Substitutions in a minibinder against a Thiomicrospira Hpt domain-containing protein

The target was an Hpt domain-containing protein from Thiomicrospira.

Target sequence: MSQPLNFKTLTHLKSVIGDSLAPILRTYLEITPPLVKELEAAIKQANAAEIKRHAHTLKGSSANIGAIDLPSLCLEMEGLARNGDVKKAEALYLKVNQAYRELETAIEQYLTTQPN

Starting binder sequence: PSEKEKYEAETRYQLEALLAVAQFQIDALEIQPGKREKYKKIFYDALKNAKANPEVAKLRNRMIDILENEKDDEKIIRRIKEVIEIIKEKLA

Modelled complex:
């Protein structure tokens, strides 16, 4: 079963920062599409250093808002890039992109079902 | 759980939230430099809204002060990263 988002993490964040959680989640939805595109571009260029850098950033930013599947896939991609294994990183990208889209949908649904 | 145990758990909880917010907002500033003023305001508002026991409040207020008084975005990013490392050490 896919697990895009940890709702316990969001509940904890909400309890500390209140109404500021929604703007932070909307920021995530704004910044992540270009980051995923930059990762794809780095893969097409076979640029292992840039693949590693973008996968690392995507992993961290996604984990911070409670994502589950996407950071795990980004960790795997980061490792592949660190080892110079660009072909396997390219194959993994399809799963990374799908996990990102599932996360995007889950965040959008969360925002519509929660006050603010 | 004792009152001390509740306070310590709440303190860790607040540090974890502060860490996640700070790390994410630094990433946002770096990923989209054309929208930094918007993201700094979101970060500032989140810090101002954050519940914080006294030792957490010291770190929260330090980040608020950086945002209020530092004009150079790259220096803001560096100084917030220093606070992030302090939070990580307290959580270790």
């Amino acid at each position: 079963m896919s697990q895009p988002l940890n709702f316990k993490t969001l509940t904890h964040l909400k309890s500390v920062i209140g109404d500021s959680l929604a703007p932070i989640l909307r920021t995530y939805l704004e910044i992540t599409p270009p980051l995923v595109k930059e990762l794809e571009a780095a893969i097409k260029q076979a640029n292992a250093a840039e693949i590693k850098r973008h996968a690392h950033t995507l992993k961290g930013s996604s984990a911070n808002i409670g994502a589950i599947d996407l950071p795990s896939l980004c960790l795997e991609m980061e490792g592949l890039a660190r080892n110079g294994d660009v072909k396997k990183a390219e194959a993994l990208y399809l799963k990374v992109n799908q996990a990102y889209r599932e996360l995007e949908t889950a965040i959008e649904q969360y925002l519509t079902t929660q006050p603010n | 759980p004792s009152e001390k145990e509740k306070y310590e758990a709440e303190t860790r909880y607040q540090l974890e939230a502060l860490l996640a917010v700070a790390q994410f907002q630094i990433d946002a500033l770096e990923i989209q430099p054309g929208k930094r003023e918007k993201y700094k305001k979101i970060f500032y508002d989140a810090l101002k809204n954050a519940k914080a026991n006294p030792e957490v409040a010291k770190l929260r207020n330090r980040m608020i002060d950086i945002l209020e008084n530092e004009k150079d975005d790259e220096k803001i990013i560096r100084r917030i990263k220093e606070v992030i490392e302090i939070i990580k050490e307290k959580l270790a």

All structures and outcomes were computed, and none was measured in an experiment.

The first mutant carried A17L and A46N. In the starting binder, A17 on helix 1 rested against target V16, and A46 on helix 2 grazed target I17, S20 and I24. The mutant ranked far lower than the start, which remained the parent sequence, the best design so far and the basis for the next mutant. L17 reached target L13 and V16, and N46 met target I24, but binder V21 lost target I17. The larger side chains may have held the surfaces apart, though neither was tested alone.

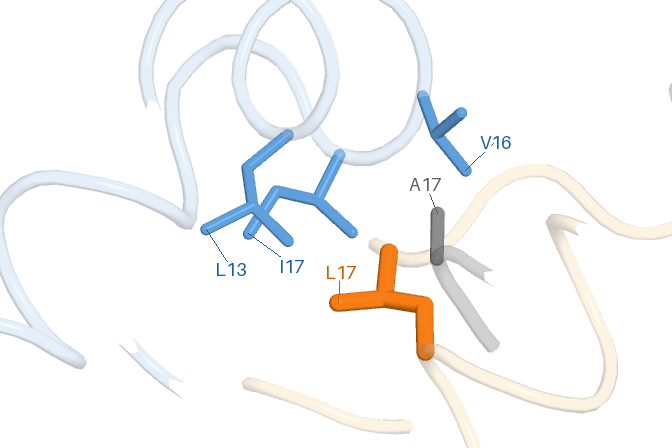
A17L beside target L13, V16 and I17, with the old side chain in gray, the new one in orange and target residues in blue. In every panel, a dashed line is a polar contact in that particular model; a bond that most other predictions lack is treated as absent in the text.

Q32L was paired with A92Q. The binder's loop residue Q32 had touched target I31 and hydrogen-bonded to the backbone of target E30, while A92 had no steady partner. This mutant scored above the start and became the parent sequence, with both substitutions carried forward. L32 kept only the contact with target I31, and Q92 stayed off the interface. Hydrogen bonds appeared from binder Q23 to target N64 and, through backbone, between binder Y13 and target H12. Leucine against a nonpolar isoleucine was the likelier source of the gain, but it was not isolated.

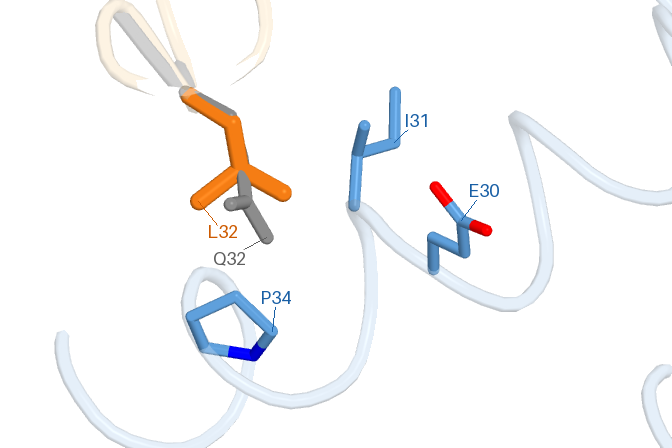
Q32L with target E30, I31 and P34.

The next mutant combined E16S and K51Y. Binder E16 had only brushed target H12, whereas K51 had hydrogen-bonded to the backbone of target S15 and V16. Predicted binding was weaker than for the parent sequence. S16 had no steady contact, and Y51 kept the backbone-to-backbone bond with target V16 but lost the bond to S15. Either change could have mattered. Binder Y13 also lost its bond to target H12 and its contact with V16, and binder Q23 lost its bond to target N64.

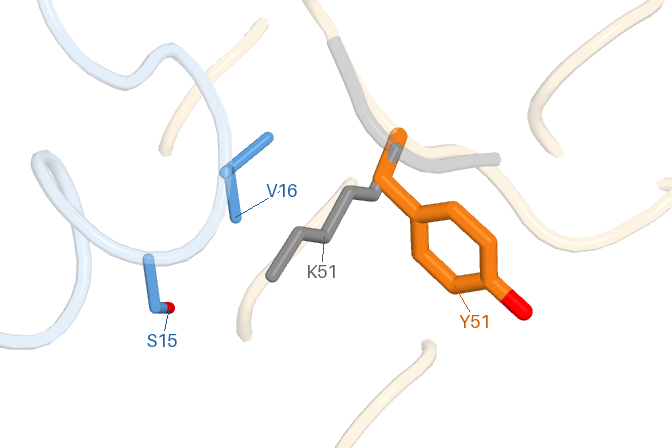
K51Y with target S15 and V16.

Q25L and A50G changed two binder residues in marginal contact, Q25 with target I24 and A50 with target V16 and I17. The pair scored below the parent sequence. L25 found no steady partner, G50 remained marginal, and binder Y13, D27 and A28 lost packing against target V16, S61 and I31, respectively. Glycine may have loosened its loop, but its effect could not be separated from that of the leucine.

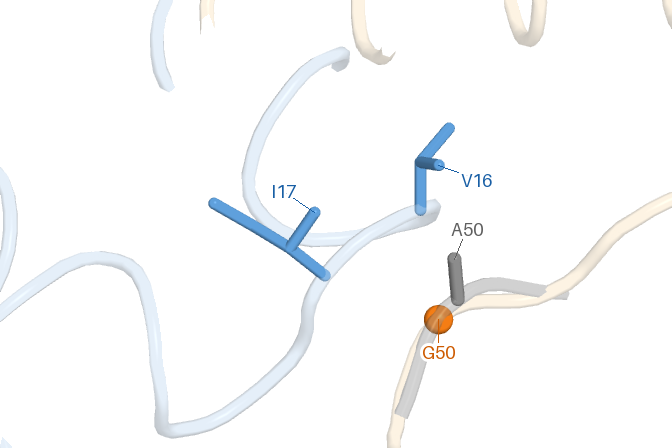
A50G with target V16 and I17.

On binder helix 2, K38R was made together with Y39V. K38 had formed a salt bridge with target E30, and Y39 had hydrogen-bonded to that glutamate while lying against target T27 and I31. The ranking was essentially unchanged, and the parent sequence was kept. R38 preserved the salt bridge, while V39 lost steady contact with the target. The tyrosine thus seemed dispensable, unless the arginine made up for it.

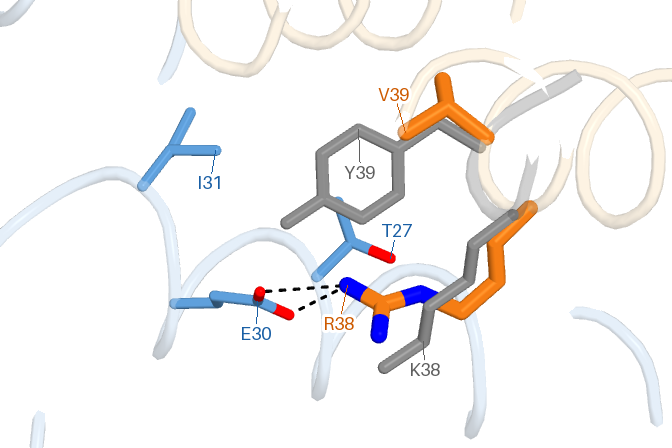
Y39V and K38R with target T27, E30 and I31.

V21I and F24Y both lay on binder helix 1. V21 had touched target I17 and I24, and F24 had sat among target I24, T27, Y28, I31, S61 and I65. This mutant was predicted to bind far more weakly than the parent sequence. I21 lost target I24. Y24 hydrogen-bonded to the backbone of target S61 and I65 and met N64, but gave up T27 and I31. Satisfying the hydroxyl may have pulled the ring from its largely nonpolar seat, although V21I could also have contributed.

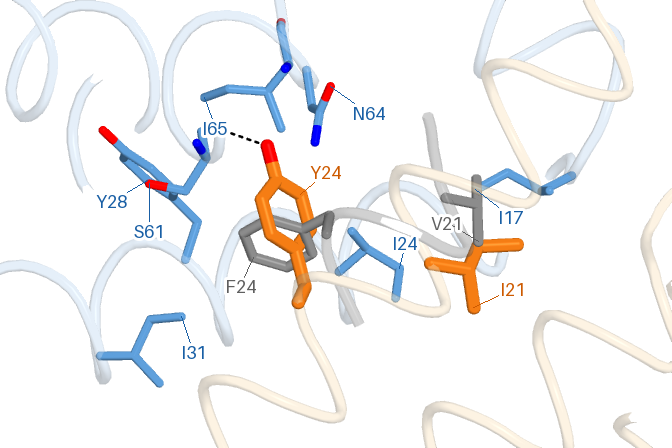
F24Y and V21I with target I17, I24, Y28, I31, S61, N64 and I65.

A46G, made alone, removed the binder methyl group that lay just within reach of target I17, S20 and I24. It scored far below the parent sequence. G46 still grazed target I17 and S20 but no longer I24, and the Y13 and Q23 contacts lost with E16S and K51Y disappeared again. So small a local change hardly explained the drop. Glycine may have destabilized helix 2, at a site that seemed to suit a small, helix-favoring residue.

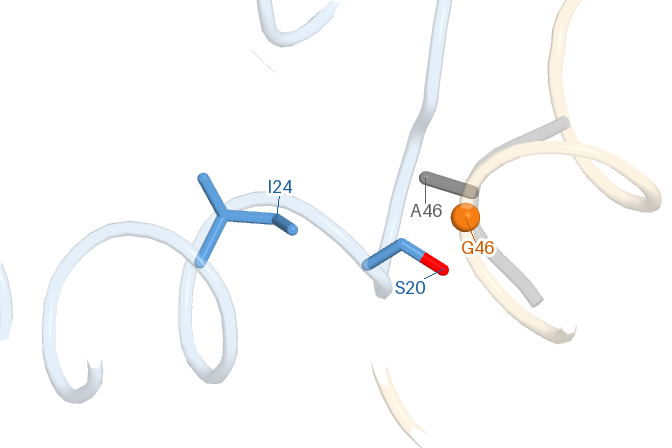
A46G with target S20 and I24.

Another mutant joined A17I to K35E. Binder A17 had contacted target V16, and K35, in the loop after helix 1, had made a salt bridge with target E30. It ranked lower than the parent sequence. The new isoleucine touched target H12, L13 and V16, but binder V21 lost target I24, and E35 had no steady partner. Crowding at position 17 and the charge reversal were both plausible causes.

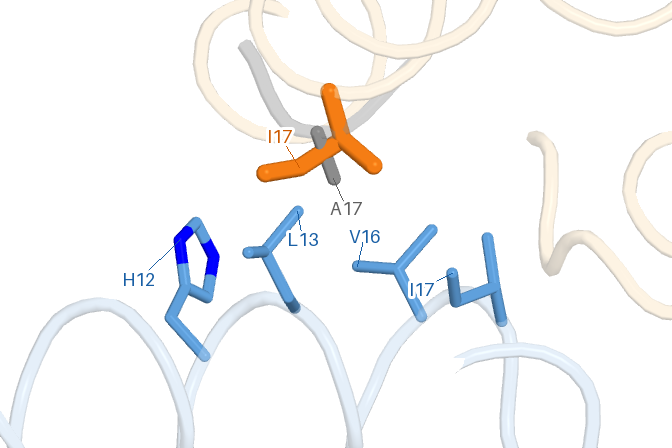
A17I with target H12, L13, V16 and I17.

K35E was then made by itself, replacing the same lysine partner of target E30. This mutant also scored below the parent sequence. E35 again made no steady contact, and the same Y13 and Q23 contacts went missing. The charge reversal was therefore costly without A17I, probably because it broke the salt bridge and put one acid near another.

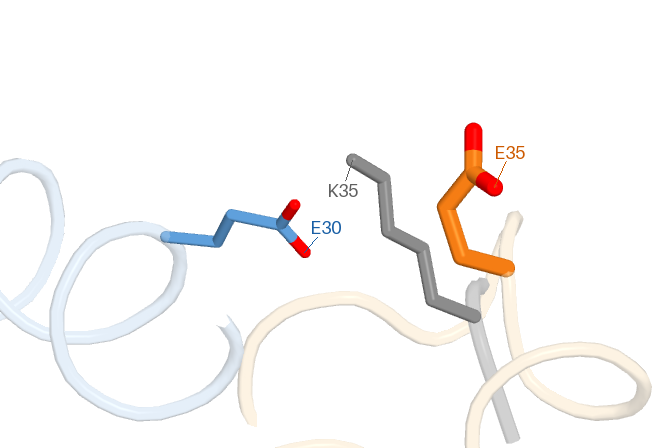
K35E with target E30.

E16T came with Y39H. Binder E16 had lightly touched target H12, and Y39 had engaged target T27, E30 and I31. The parent sequence ranked higher than this mutant. H39 hydrogen-bonded to target T27 and E30 but no longer reached target I31, and T16 had no steady contact. Since valine had been tolerated at position 39 alongside K38R, suspicion fell more on the loss of E16.

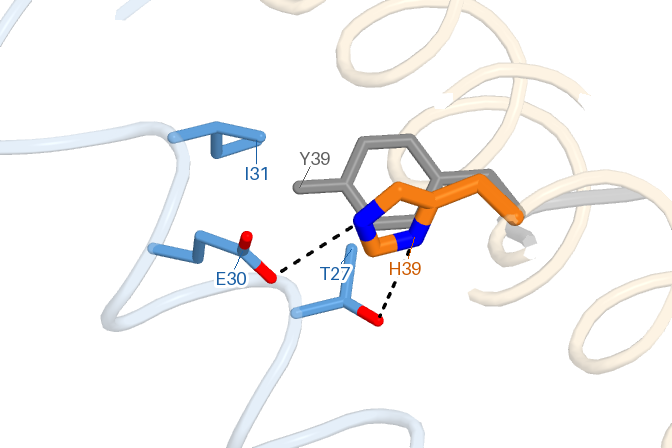
Y39H with target T27, E30 and I31.

E16K reversed the charge of the binder glutamate that skimmed target H12. The mutant was predicted to bind more weakly than the parent sequence. K16 made only a glancing contact with target L13, and the familiar losses at binder Y13 and Q23 recurred. Position 16 thus mattered on its own, perhaps through electrostatics or by steadying helix 1.

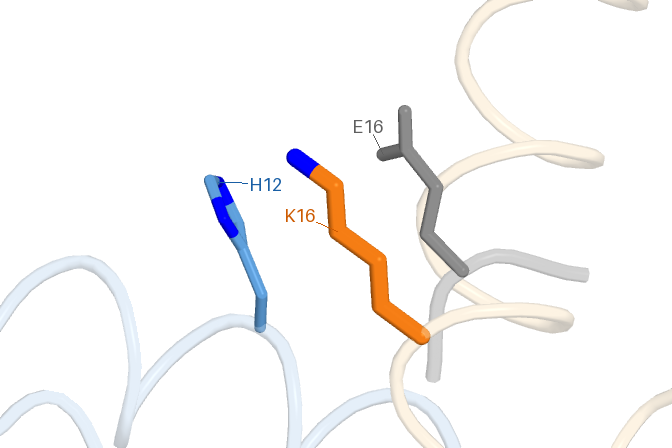
E16K with target H12.

F24W and A46S altered the binder ring seated among target I24, T27, Y28, I31, S61 and I65, and the alanine bordering target I17, S20 and I24. Together they ranked far lower than the parent sequence. W24 gained target L13, N64 and a hydrogen bond to the S61 backbone but, like tyrosine, lost T27 and I31. S46 lay against target I24. The larger ring may have fitted poorly, yet replacing A46 had already been very costly alone, so tryptophan could not be singled out.

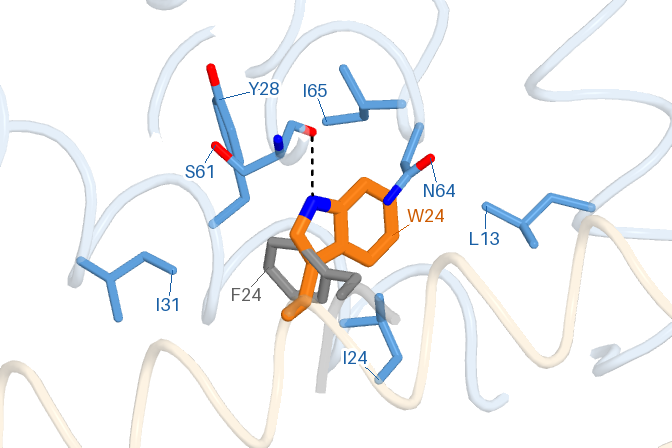
F24W with target L13, I24, Y28, I31, S61, N64 and I65.

A17S added a hydroxyl to the binder alanine facing target V16. It scored below the parent sequence. S17 still touched that valine, but the same Y13 and Q23 contacts were lost. A polar group probably suited this nonpolar patch poorly. Taken with the leucine and isoleucine mutants, this suggested that position 17 was best kept both small and nonpolar.

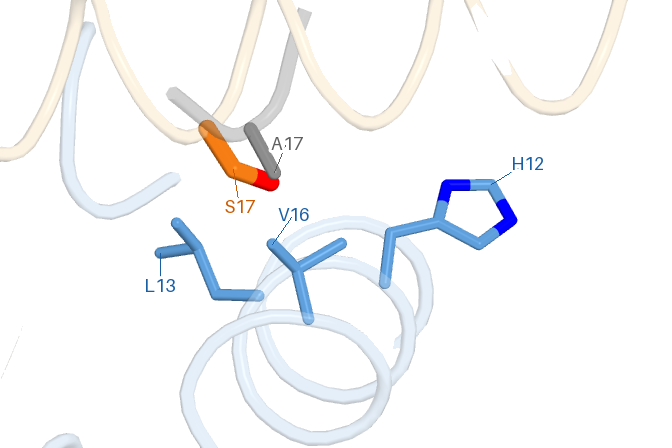
A17S with target H12, L13 and V16.

E16R put arginine in place of the binder glutamate at the edge of target H12. Binding was predicted to be weaker than with the parent sequence. R16 had no steady partner, and the Y13 and Q23 losses returned. Mutants with neutral and positive residues here had all ranked lower, consistent with a useful negative charge, although the direct contacts did not show why.

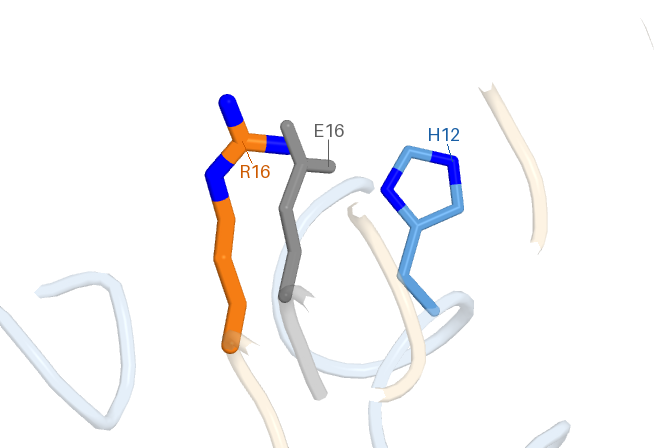
E16R with target H12.

Q23V replaced the glutamine on binder helix 1 that hydrogen-bonded to target N64. The mutant ranked lower than the parent sequence. V23 scarcely reached that asparagine, and neighboring binder F24 lost target T27. The missing hydrogen bond was a likely cause, possibly compounded by the poor fit of a beta-branched residue in a helix.

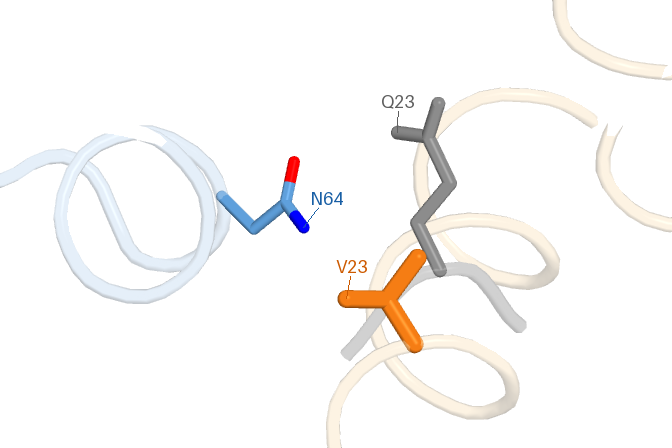
Q23V with target N64.

A50L enlarged the binder loop residue that had only grazed target V16 and I17. It scored about level with the parent sequence and was not carried forward. L50 settled against both residues, with no contact changes elsewhere. The site evidently had room for a larger nonpolar group, but filling it brought no clear benefit.

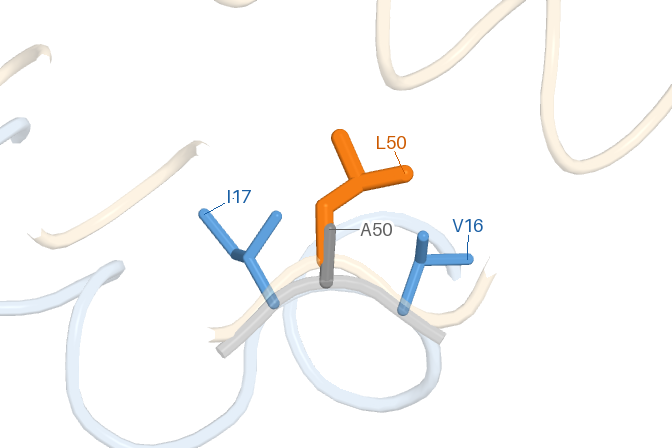
A50L with target V16 and I17.

F24T was combined with A50Y. Binder F24 had spanned target I24, T27, Y28, I31, S61 and I65, and A50 had brushed target V16 and I17. Predicted binding stayed about the same, and the parent sequence was retained. T24 kept only target I24, T27 and Y28, while Y50 lay against target V16 and I17 and binder Q25 engaged target I24 and T27. These gains may have offset the missing ring, or position 24 may have tolerated shrinking better than growth. The Y13 bond to target H12 and the Q23 bond to target N64 were lost here too, so their absence did not always mean a lower rank.

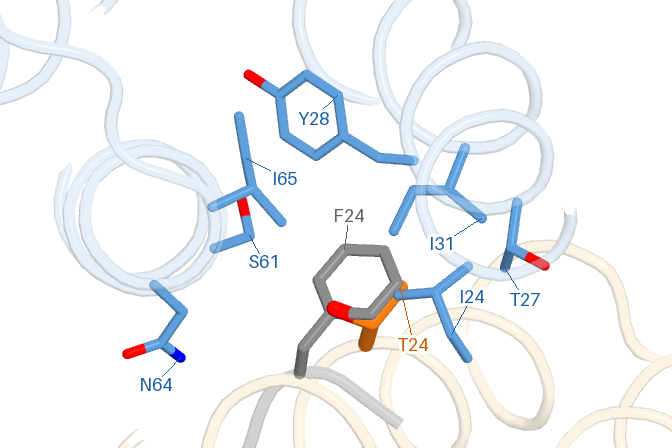
F24T with target I24, T27, Y28, I31, S61, N64 and I65.

A20R lengthened an alanine on binder helix 1 that had rested against target N64. The mutant was predicted to bind more tightly and became the parent sequence. R20 lay along target T9, L13 and N64 and hydrogen-bonded to the backbone of target A63 and N64. Its long side chain probably supplied packing while bringing the guanidinium group to backbone carbonyls that a methyl group could not bond with.

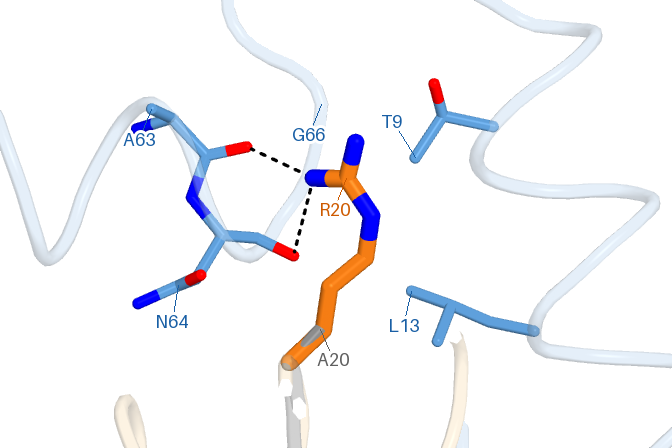
A20R with target T9, L13, A63, N64 and G66.

The best design overall carried A20R, Q32L and A92Q. It ranked far higher than the starting binder, and its interface was predicted with confidence.

Final binder sequence: PSEKEKYEAETRYQLEALLRVAQFQIDALEILPGKREKYKKIFYDALKNAKANPEVAKLRNRMIDILENEKDDEKIIRRIKEVIEIIKEKLQ

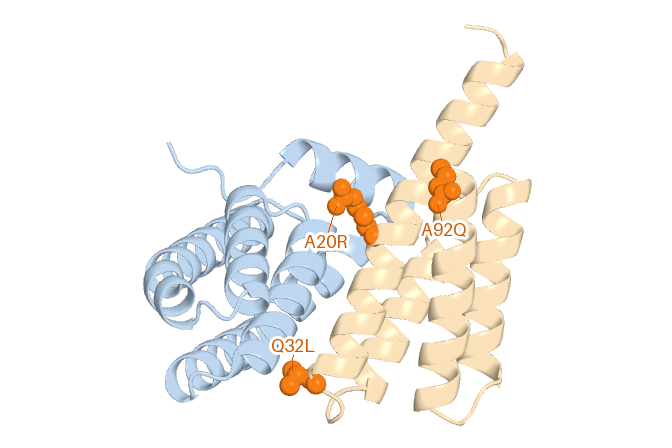
The final complex, with the target in pale blue, the binder in pale orange and the side chains changed by A20R, Q32L and A92Q as orange spheres.

The predictions favored a binder that covered the target's nonpolar surface around V16, I17, I24 and I31, using A17, V21, F24, A28 and I31 on helix 1 and probably L32 in the following loop. Polar side chains completed the interface. Arginine at binder position 20, the only gain traced to a single substitution, bonded to the backbone of target A63 and N64, and glutamine at 23 also bonded to N64. Positive residues at binder positions 35 and 38 paired with target E30, while binder Y13 and K51 held the target stretch from H12 to V16. Alanine at 46 and glutamate at 16 were preferred despite their faint contacts.

The predictions disfavored an acid at binder position 35, positive charge at 16, serine at 17, valine at 23 and especially glycine at 46. Bulkier residues at 17, polar ones at 46 and larger rings at 24 also appeared unfavorable, though only in paired substitutions. Position 50 accepted larger side chains, and 24 and 39 each accepted a smaller one alongside a second substitution, so added or lost contacts alone were a poor guide to rank.